# Side-chain substitutions in a nanobody against a Luteibacter pilin

The target was the major type 1 subunit fimbrin (pilin) of Luteibacter, or possibly one domain of it. The binder was a 122-residue nanobody (VHH), numbered here sequentially rather than by an antibody scheme. All structures and binding outcomes were computed, so each is a prediction and not a measurement.

Target sequence: MKISTITLAIAITLGATSFTAGAADLDGTINFTGSLTTSTCLIEGKPPGQNLAKKDVDLGGVPIGKLATAGATAGDRGFSITIGGSGDTGCEDGKLARVGFDTSSPLLDTTTGRLNVDAGGATGVQIEVANQDDDKAIHMFTERSHPVVIANHTAVIPLIARYHSLGNPVAGTANSRIGFNVTFD

Starting nanobody: DVQLVESGGGSVQAGGSLRLSCAASGRGRITLIMAWFRQAPGKEREFVVAIRTRLEIPSYADSVKGRFTISVDNAKDTVYLQMNSLKPEDTAVYYCAAVAIREGGNDYTIYWGLGTQVTVSS

The predicted pose of the binder on its target:
């Protein structure tokens, strides 16, 4: 009784030490990644939902004087996101496609909806993305691109990237990035 | 809100032509895309053609490419669909659709017309 009771109480206490794990330090993190999608469209020629698509946009060099005033823009560069393609029969004609942006992106300025550039380069500038059809900036935290219609299993979403001055720019490299996805209606 | 009024439907013999029009009206909205869809009896509605109205860039379904031509008159907010070399398979109700945004917004709404009948007899 005493040894069994003490042993049971110790085992319950040892089980209670398992209960004290509520303040436990973790040994590591296991990351799971993946997606579920309602579309089978290729994104930039890659399967959707695996962050495989990459789009490189080279804004080029811009004289800093063109960005002297807050709100000035320069270095406009047209680019596009291509959805589907020949033989992508799962990319259904007549659906609307639009680009959305990763709102958790570290470089996204959630107030302006523009991108900061990497530290150690230029300061006083951001990167702005606009719809090509009206040349109006997309607030990448709250908005998506204008839609396009999928035709012949393909859609091309036309965009513009450019520098946007915050005022008092300092010359340097102006590299940035953001994750994107394509949504369908 | 946007209202869409289709016209120009009717009956023709195979190989004939028809011209559809769709006039958009409404305040507080800017149309980005105007499109035609069609639905034959017992079939799902299918895409025919769209035009990005500001860029004037058309996109055609394969089944109509080379036979159908879309154009836009942005001053009248009206699109036209010239349908040539019509086939019995083109028989359907043709619906105009518009994708429009609110002025000052970026959320879109899809508006639909009531449709116009096109009948192509052998």

The site on the target included strand residues G94, L96, R98, V148 to A151, V156, P158 and D185, with loops supplying D93, Q132 to D134, E143, R144, H146, P147 and N152. The starting nanobody met it with all three CDR loops and part of its framework. Each round made substitutions in the template, the best design up to that point, and was judged against it.

## CDR1 and the two flanks of the site

In round 1, with T31I, the binder was predicted to grip the target about as well as before. Neither threonine nor isoleucine at this CDR1 position made steady contact with the target. Elsewhere, binder L32 gained packing against target P147, and binder N106 gained a hydrogen bond to target R98, without apparent benefit. The starting design remained the template.

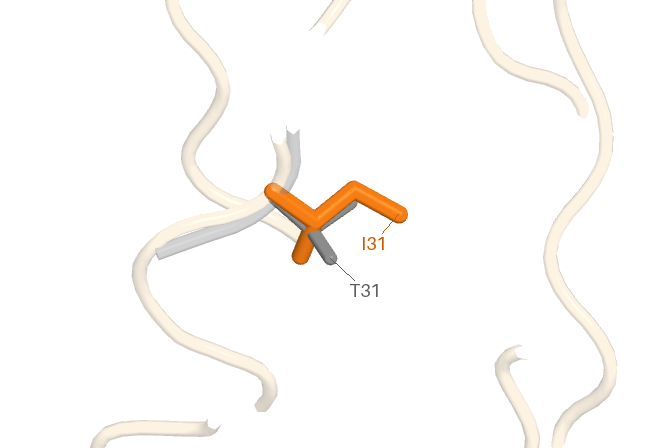
Binder substitution T31I, with the old side chain in gray and the new in orange; target residues, blue in the close-ups, are too distant to be drawn here. Each close-up shows one of several predicted models, with close polar atoms joined by dashes; a bond that most other predictions lack is treated as absent in the text.

In round 2, with R52Q and I110R, the modelled complex seemed far more tightly bound. In CDR2, R52 had rested against target V148 and hydrogen-bonded to the backbone of V156, whereas glutamine only grazed V148, V156 and P158. In CDR3, arginine at 110 kept the isoleucine's contact with target L96 and added a salt bridge and a backbone hydrogen bond to D185.

Arginine suits such a spot because its long stem can lie against a leucine while its charged tip reaches an aspartate. That was a plausible source of the gain, though this round could not separate the two substitutions. The additional L32 and N106 contacts from round 1 also reappeared. Both substitutions entered the template.

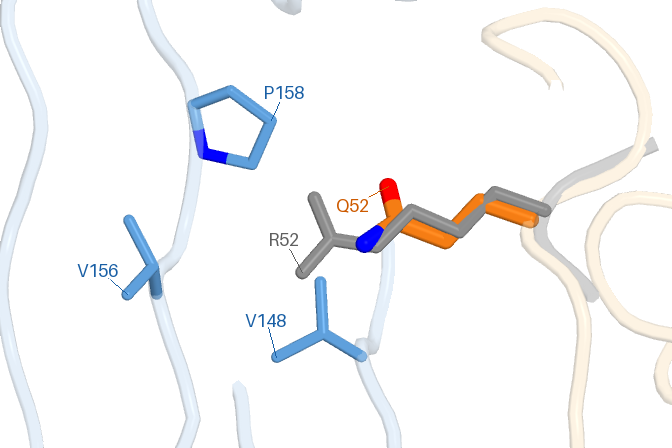
Binder substitution R52Q beside target V148, V156 and P158.

## Contacts around target L96 and D133

Round 3 introduced R54Y and V99N, and the prediction was much looser binding. In the template, R54 of CDR2 lay against target D134, and V99 of CDR3 against L96. The variant could not be placed reliably on the target, so its contacts were unknown. Losing a positive charge near an aspartate could have hurt, as could putting a polar amide beside a leucine. Neither substitution was kept.

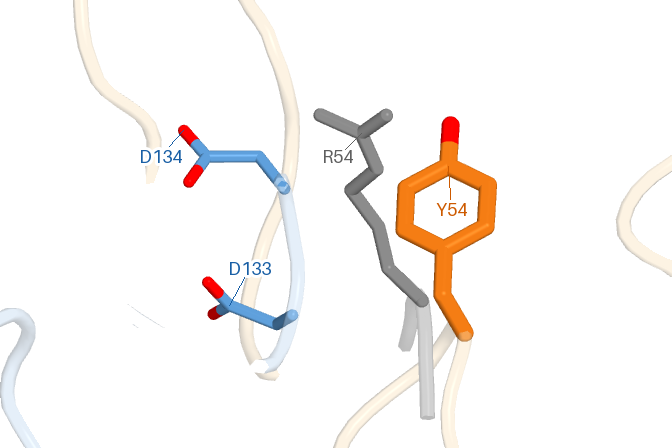
Binder substitution R54Y near target D133 and D134.

In round 4, with V99M alone, the binder was predicted to hold the target far less well, and again no dependable pose emerged. Methionine is hydrophobic like valine, but longer and more flexible. Together with round 3, this suggested that the space beside target L96 called for a side chain both compact and nonpolar. V99 stayed.

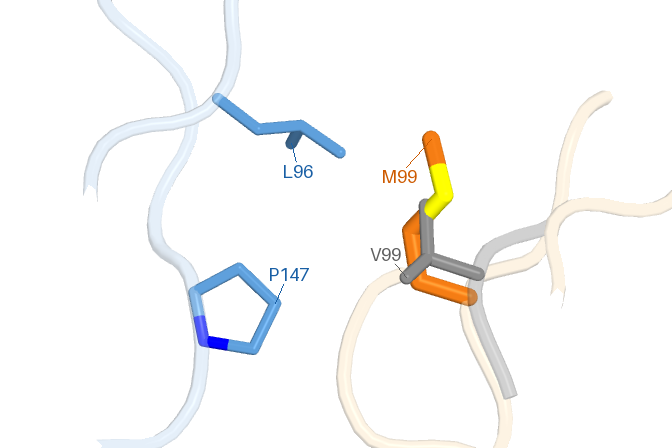
Binder substitution V99M near target L96 and P147.

In round 5, with L55F, the complex was modelled as much more loosely bound. Binder L55 had nestled against target D133 and P158, while the phenylalanine variant had no trustworthy placement. A broad, rigid ring may have fitted poorly where the branched leucine sat. The template kept L55.

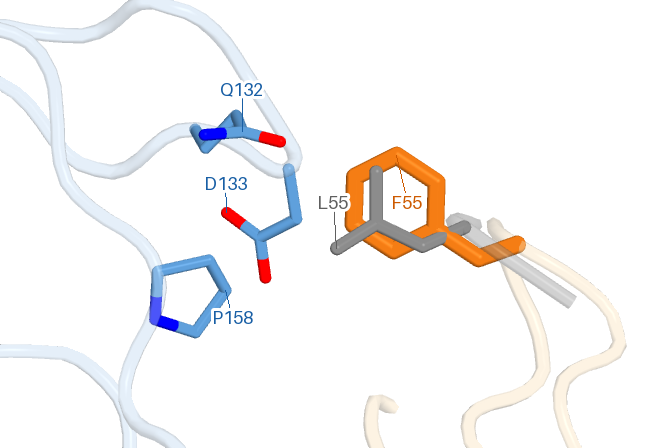
Binder substitution L55F near target Q132, D133 and P158.

## The target's central strands and D185

Round 6 brought in A50V and Y108F, and predicted binding fell sharply. Binder A50 had sat against target V149. Binder Y108 had lain among target L96, R98, P147 and D185, and hydrogen-bonded to D185. Phenylalanine lacks the hydroxyl for that bond, and valine might have crowded V149. With both changed and the binding mode uncertain, neither could be singled out, and both were dropped.

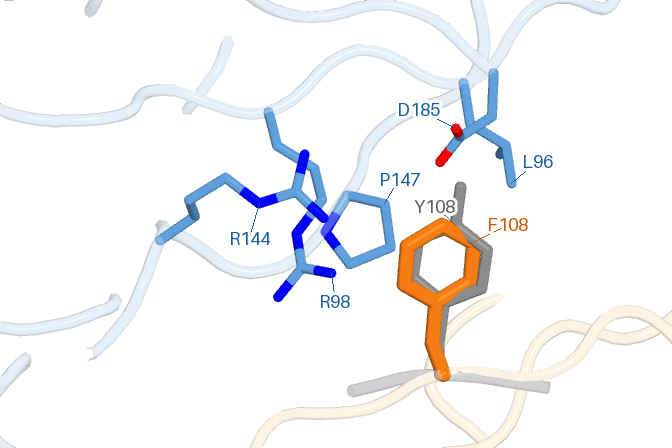
Binder substitution Y108F among target L96, R98, R144, P147 and D185.

In round 7, with L55K and Y108R, the binder's computed grip was far weaker. Lysine might have paired with target D133, and arginine with D185, but no convincing complex formed in the model. The substitutions removed the leucine beside target P158 and the ring beside L96 and P147, and brought a positive charge near target R98. Nearby opposite charges apparently could not make up for such changes, and the template stood.

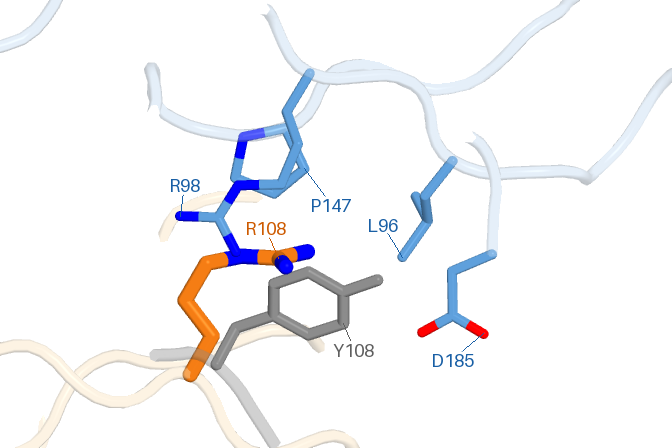
Binder substitution Y108R, with the variant laid onto the earlier design's pose, near target L96, R98, P147 and D185.

In round 8, with L32V, the modelled complex seemed considerably looser. Binder L32 had touched both H146 and P147 of the target, whereas valine retained only P147. Valine is one carbon shorter, so the likely cause was too little reach to cover the histidine. L32 was retained.

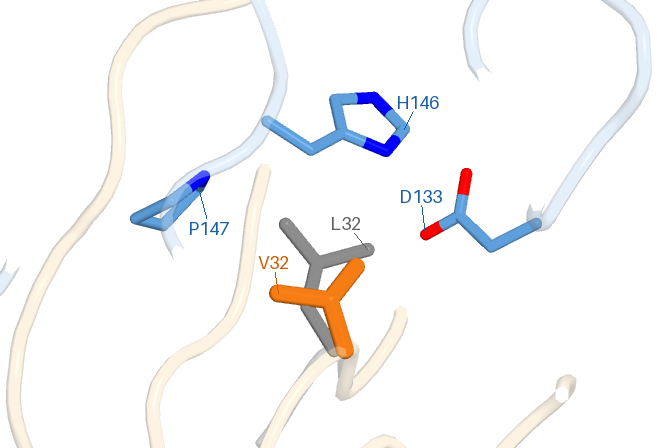
Binder substitution L32V near target D133, H146 and P147.

Round 9 introduced R110N, and looser binding was predicted. Asparagine only brushed target L96 and lost the arginine's salt bridge and backbone hydrogen bond to D185. Packing between binder L32 and target P147, and between binder Y108 and target D185, also disappeared. This single substitution supported the inference that arginine's length and charge mattered here, and R110 stayed.

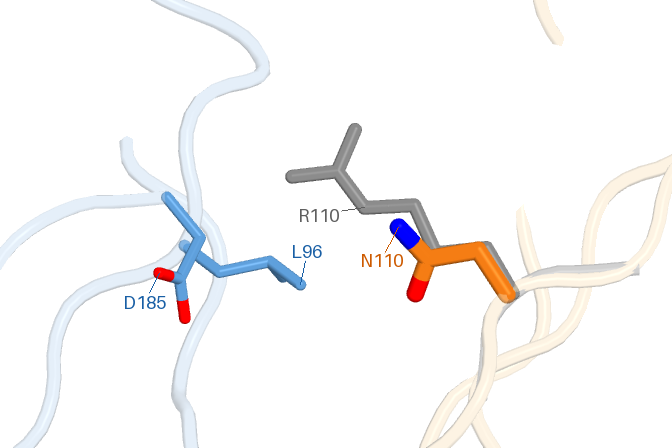
Binder substitution R110N beside target L96 and D185.

In round 10, with S59F, the binder was expected to grip the target much less well. Serine at this CDR2 position had only just met target A151, while phenylalanine pressed against both V149 and A151. The added contact did not explain the loss. One possibility was crowding, since binder F47 already occupied that surface. The substitution was discarded.

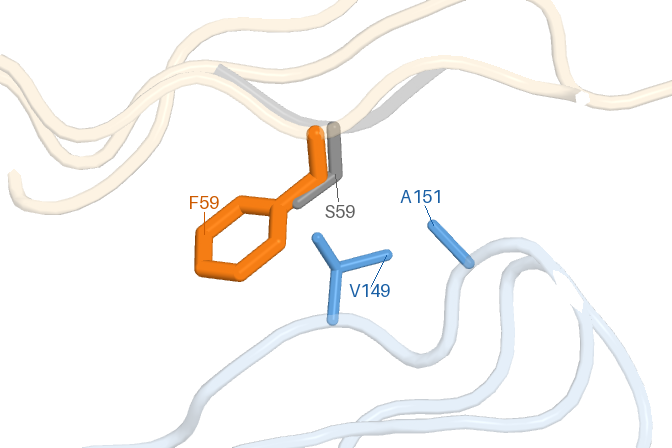
Binder substitution S59F beside target V149 and A151.

In round 11, with D107M and R110L, the complex was predicted to be far more loosely bound. Binder D107 had made no lasting target contact, while R110 had engaged both L96 and D185. Leucine could in principle pack against L96 but could not form a salt bridge. That fitted round 9, although the variant's pose was unresolved and D107M may have contributed. Neither was carried forward.

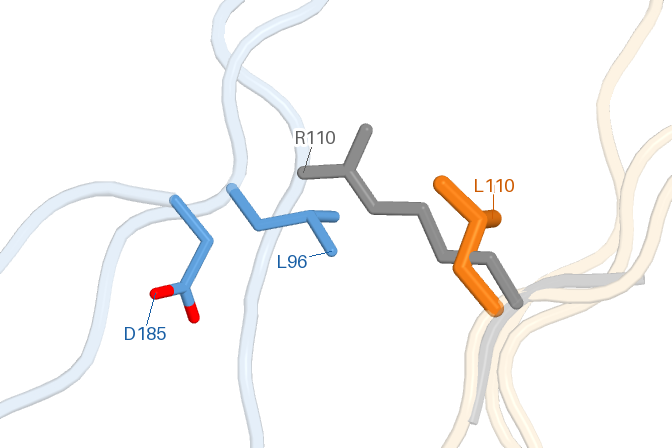
Binder substitution R110L near target L96 and D185.

## In and around the target's H146 to A151 stretch

Round 12 introduced A50P and I101S, and the model indicated much weaker binding, with no credible arrangement of the complex. Binder A50 had contacted target V149, and I101 had lightly touched H146. Proline restricts the backbone and lacks an amide hydrogen, so it may have distorted the binder's strand, while serine offered less nonpolar surface than isoleucine. Their effects could not be separated, and the template was unchanged.

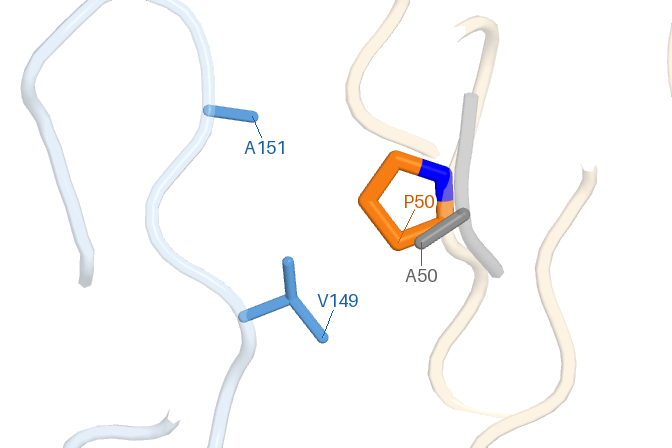
Binder substitution A50P near target V149 and A151.

In round 13, with T31I, now made alongside Q52 and R110, the binder was predicted to grip the target better. Position 31 still had no steady target contact before or after, so the contacts gave no explanation. An indirect effect on CDR1 was possible, but given the neutral result in round 1, any such effect seemed to depend on the rest of the sequence. I31 joined the template.

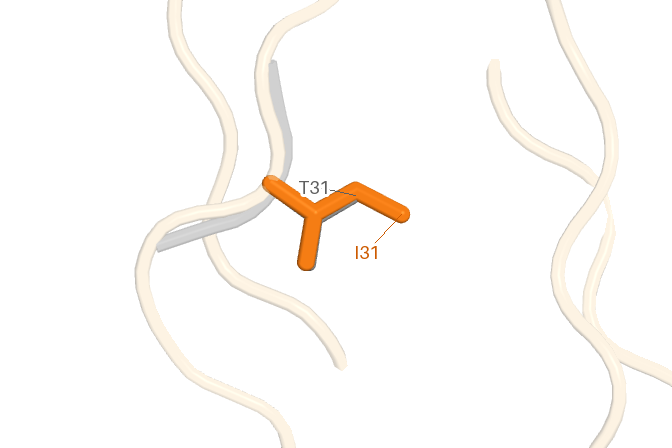
Binder substitution T31I, with no target residue close enough to be drawn.

In round 14, with I33A, the computed complex seemed far more loosely bound. Binder I33 had spanned target P147, V148 and V149, and alanine held none of them steadily. Binder Q52 gained packing against V148, but this evidently did not compensate. Uncovering that hydrophobic stretch was the probable cause, and I33 was kept.

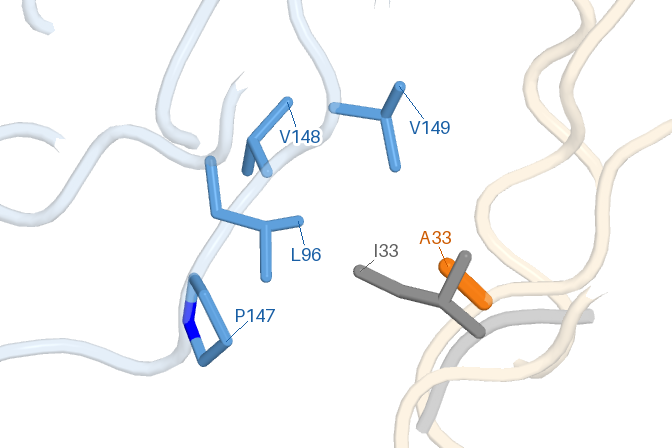
Binder substitution I33A near target L96, P147, V148 and V149.

Round 15 introduced S59G, and tighter binding was predicted. Glycine, like serine, only skimmed target A151, and the hydrogen bond from binder D62 to target N152 was lost, so the contacts did not account for the gain. Read alongside S59F, the result suggested that this position favored minimal bulk or greater backbone freedom. G59 entered the template.

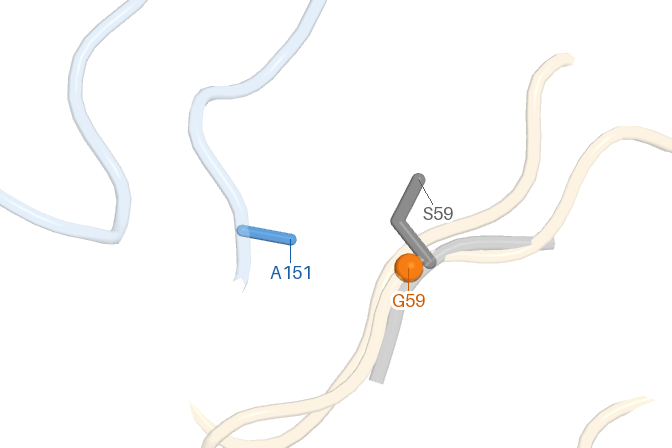
Binder substitution S59G beside target A151.

## The complete interface

The best design carried T31I, R52Q, S59G and I110R. It was predicted to bind far better than the starting nanobody, with a confidently modelled interface.

Final nanobody: DVQLVESGGGSVQAGGSLRLSCAASGRGRIILIMAWFRQAPGKEREFVVAIQTRLEIPGYADSVKGRFTISVDNAKDTVYLQMNSLKPEDTAVYYCAAVAIREGGNDYTRYWGLGTQVTVSS

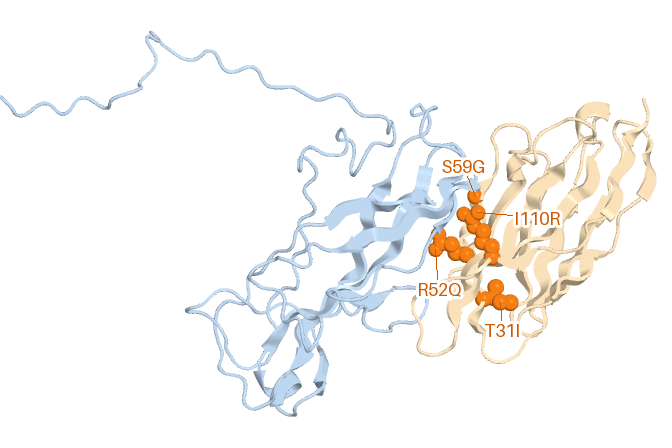
The whole final complex, with the target in pale blue, the binder in pale orange and the side chains that differ from the start as orange spheres.

The predictions favored hydrophobic cover over target H146 to V149, provided by binder L32 and I33, and shortening either was costly. Around target L96 and D185, they favored a compact nonpolar V99 and a long, positive R110. Binder Y108 supplied a ring and a hydrogen bond there, although it was only changed in combination, as was the small A50 against target V149. Toward target D133 and P158, leucine at binder position 55 was preferred to phenylalanine.

Binder F37 and F47, at target G94, and N106, bonded to target R98 and R144, also supported the modelled interface but were never varied. Binder Q52 was adopted only as part of a pair, while I31 and G59 helped for reasons the contacts did not reveal. Overall, the predictions favored side chains matched closely to the available space, and argued against added bulk at binder positions 55, 59 and 99 or removing the charge at 110.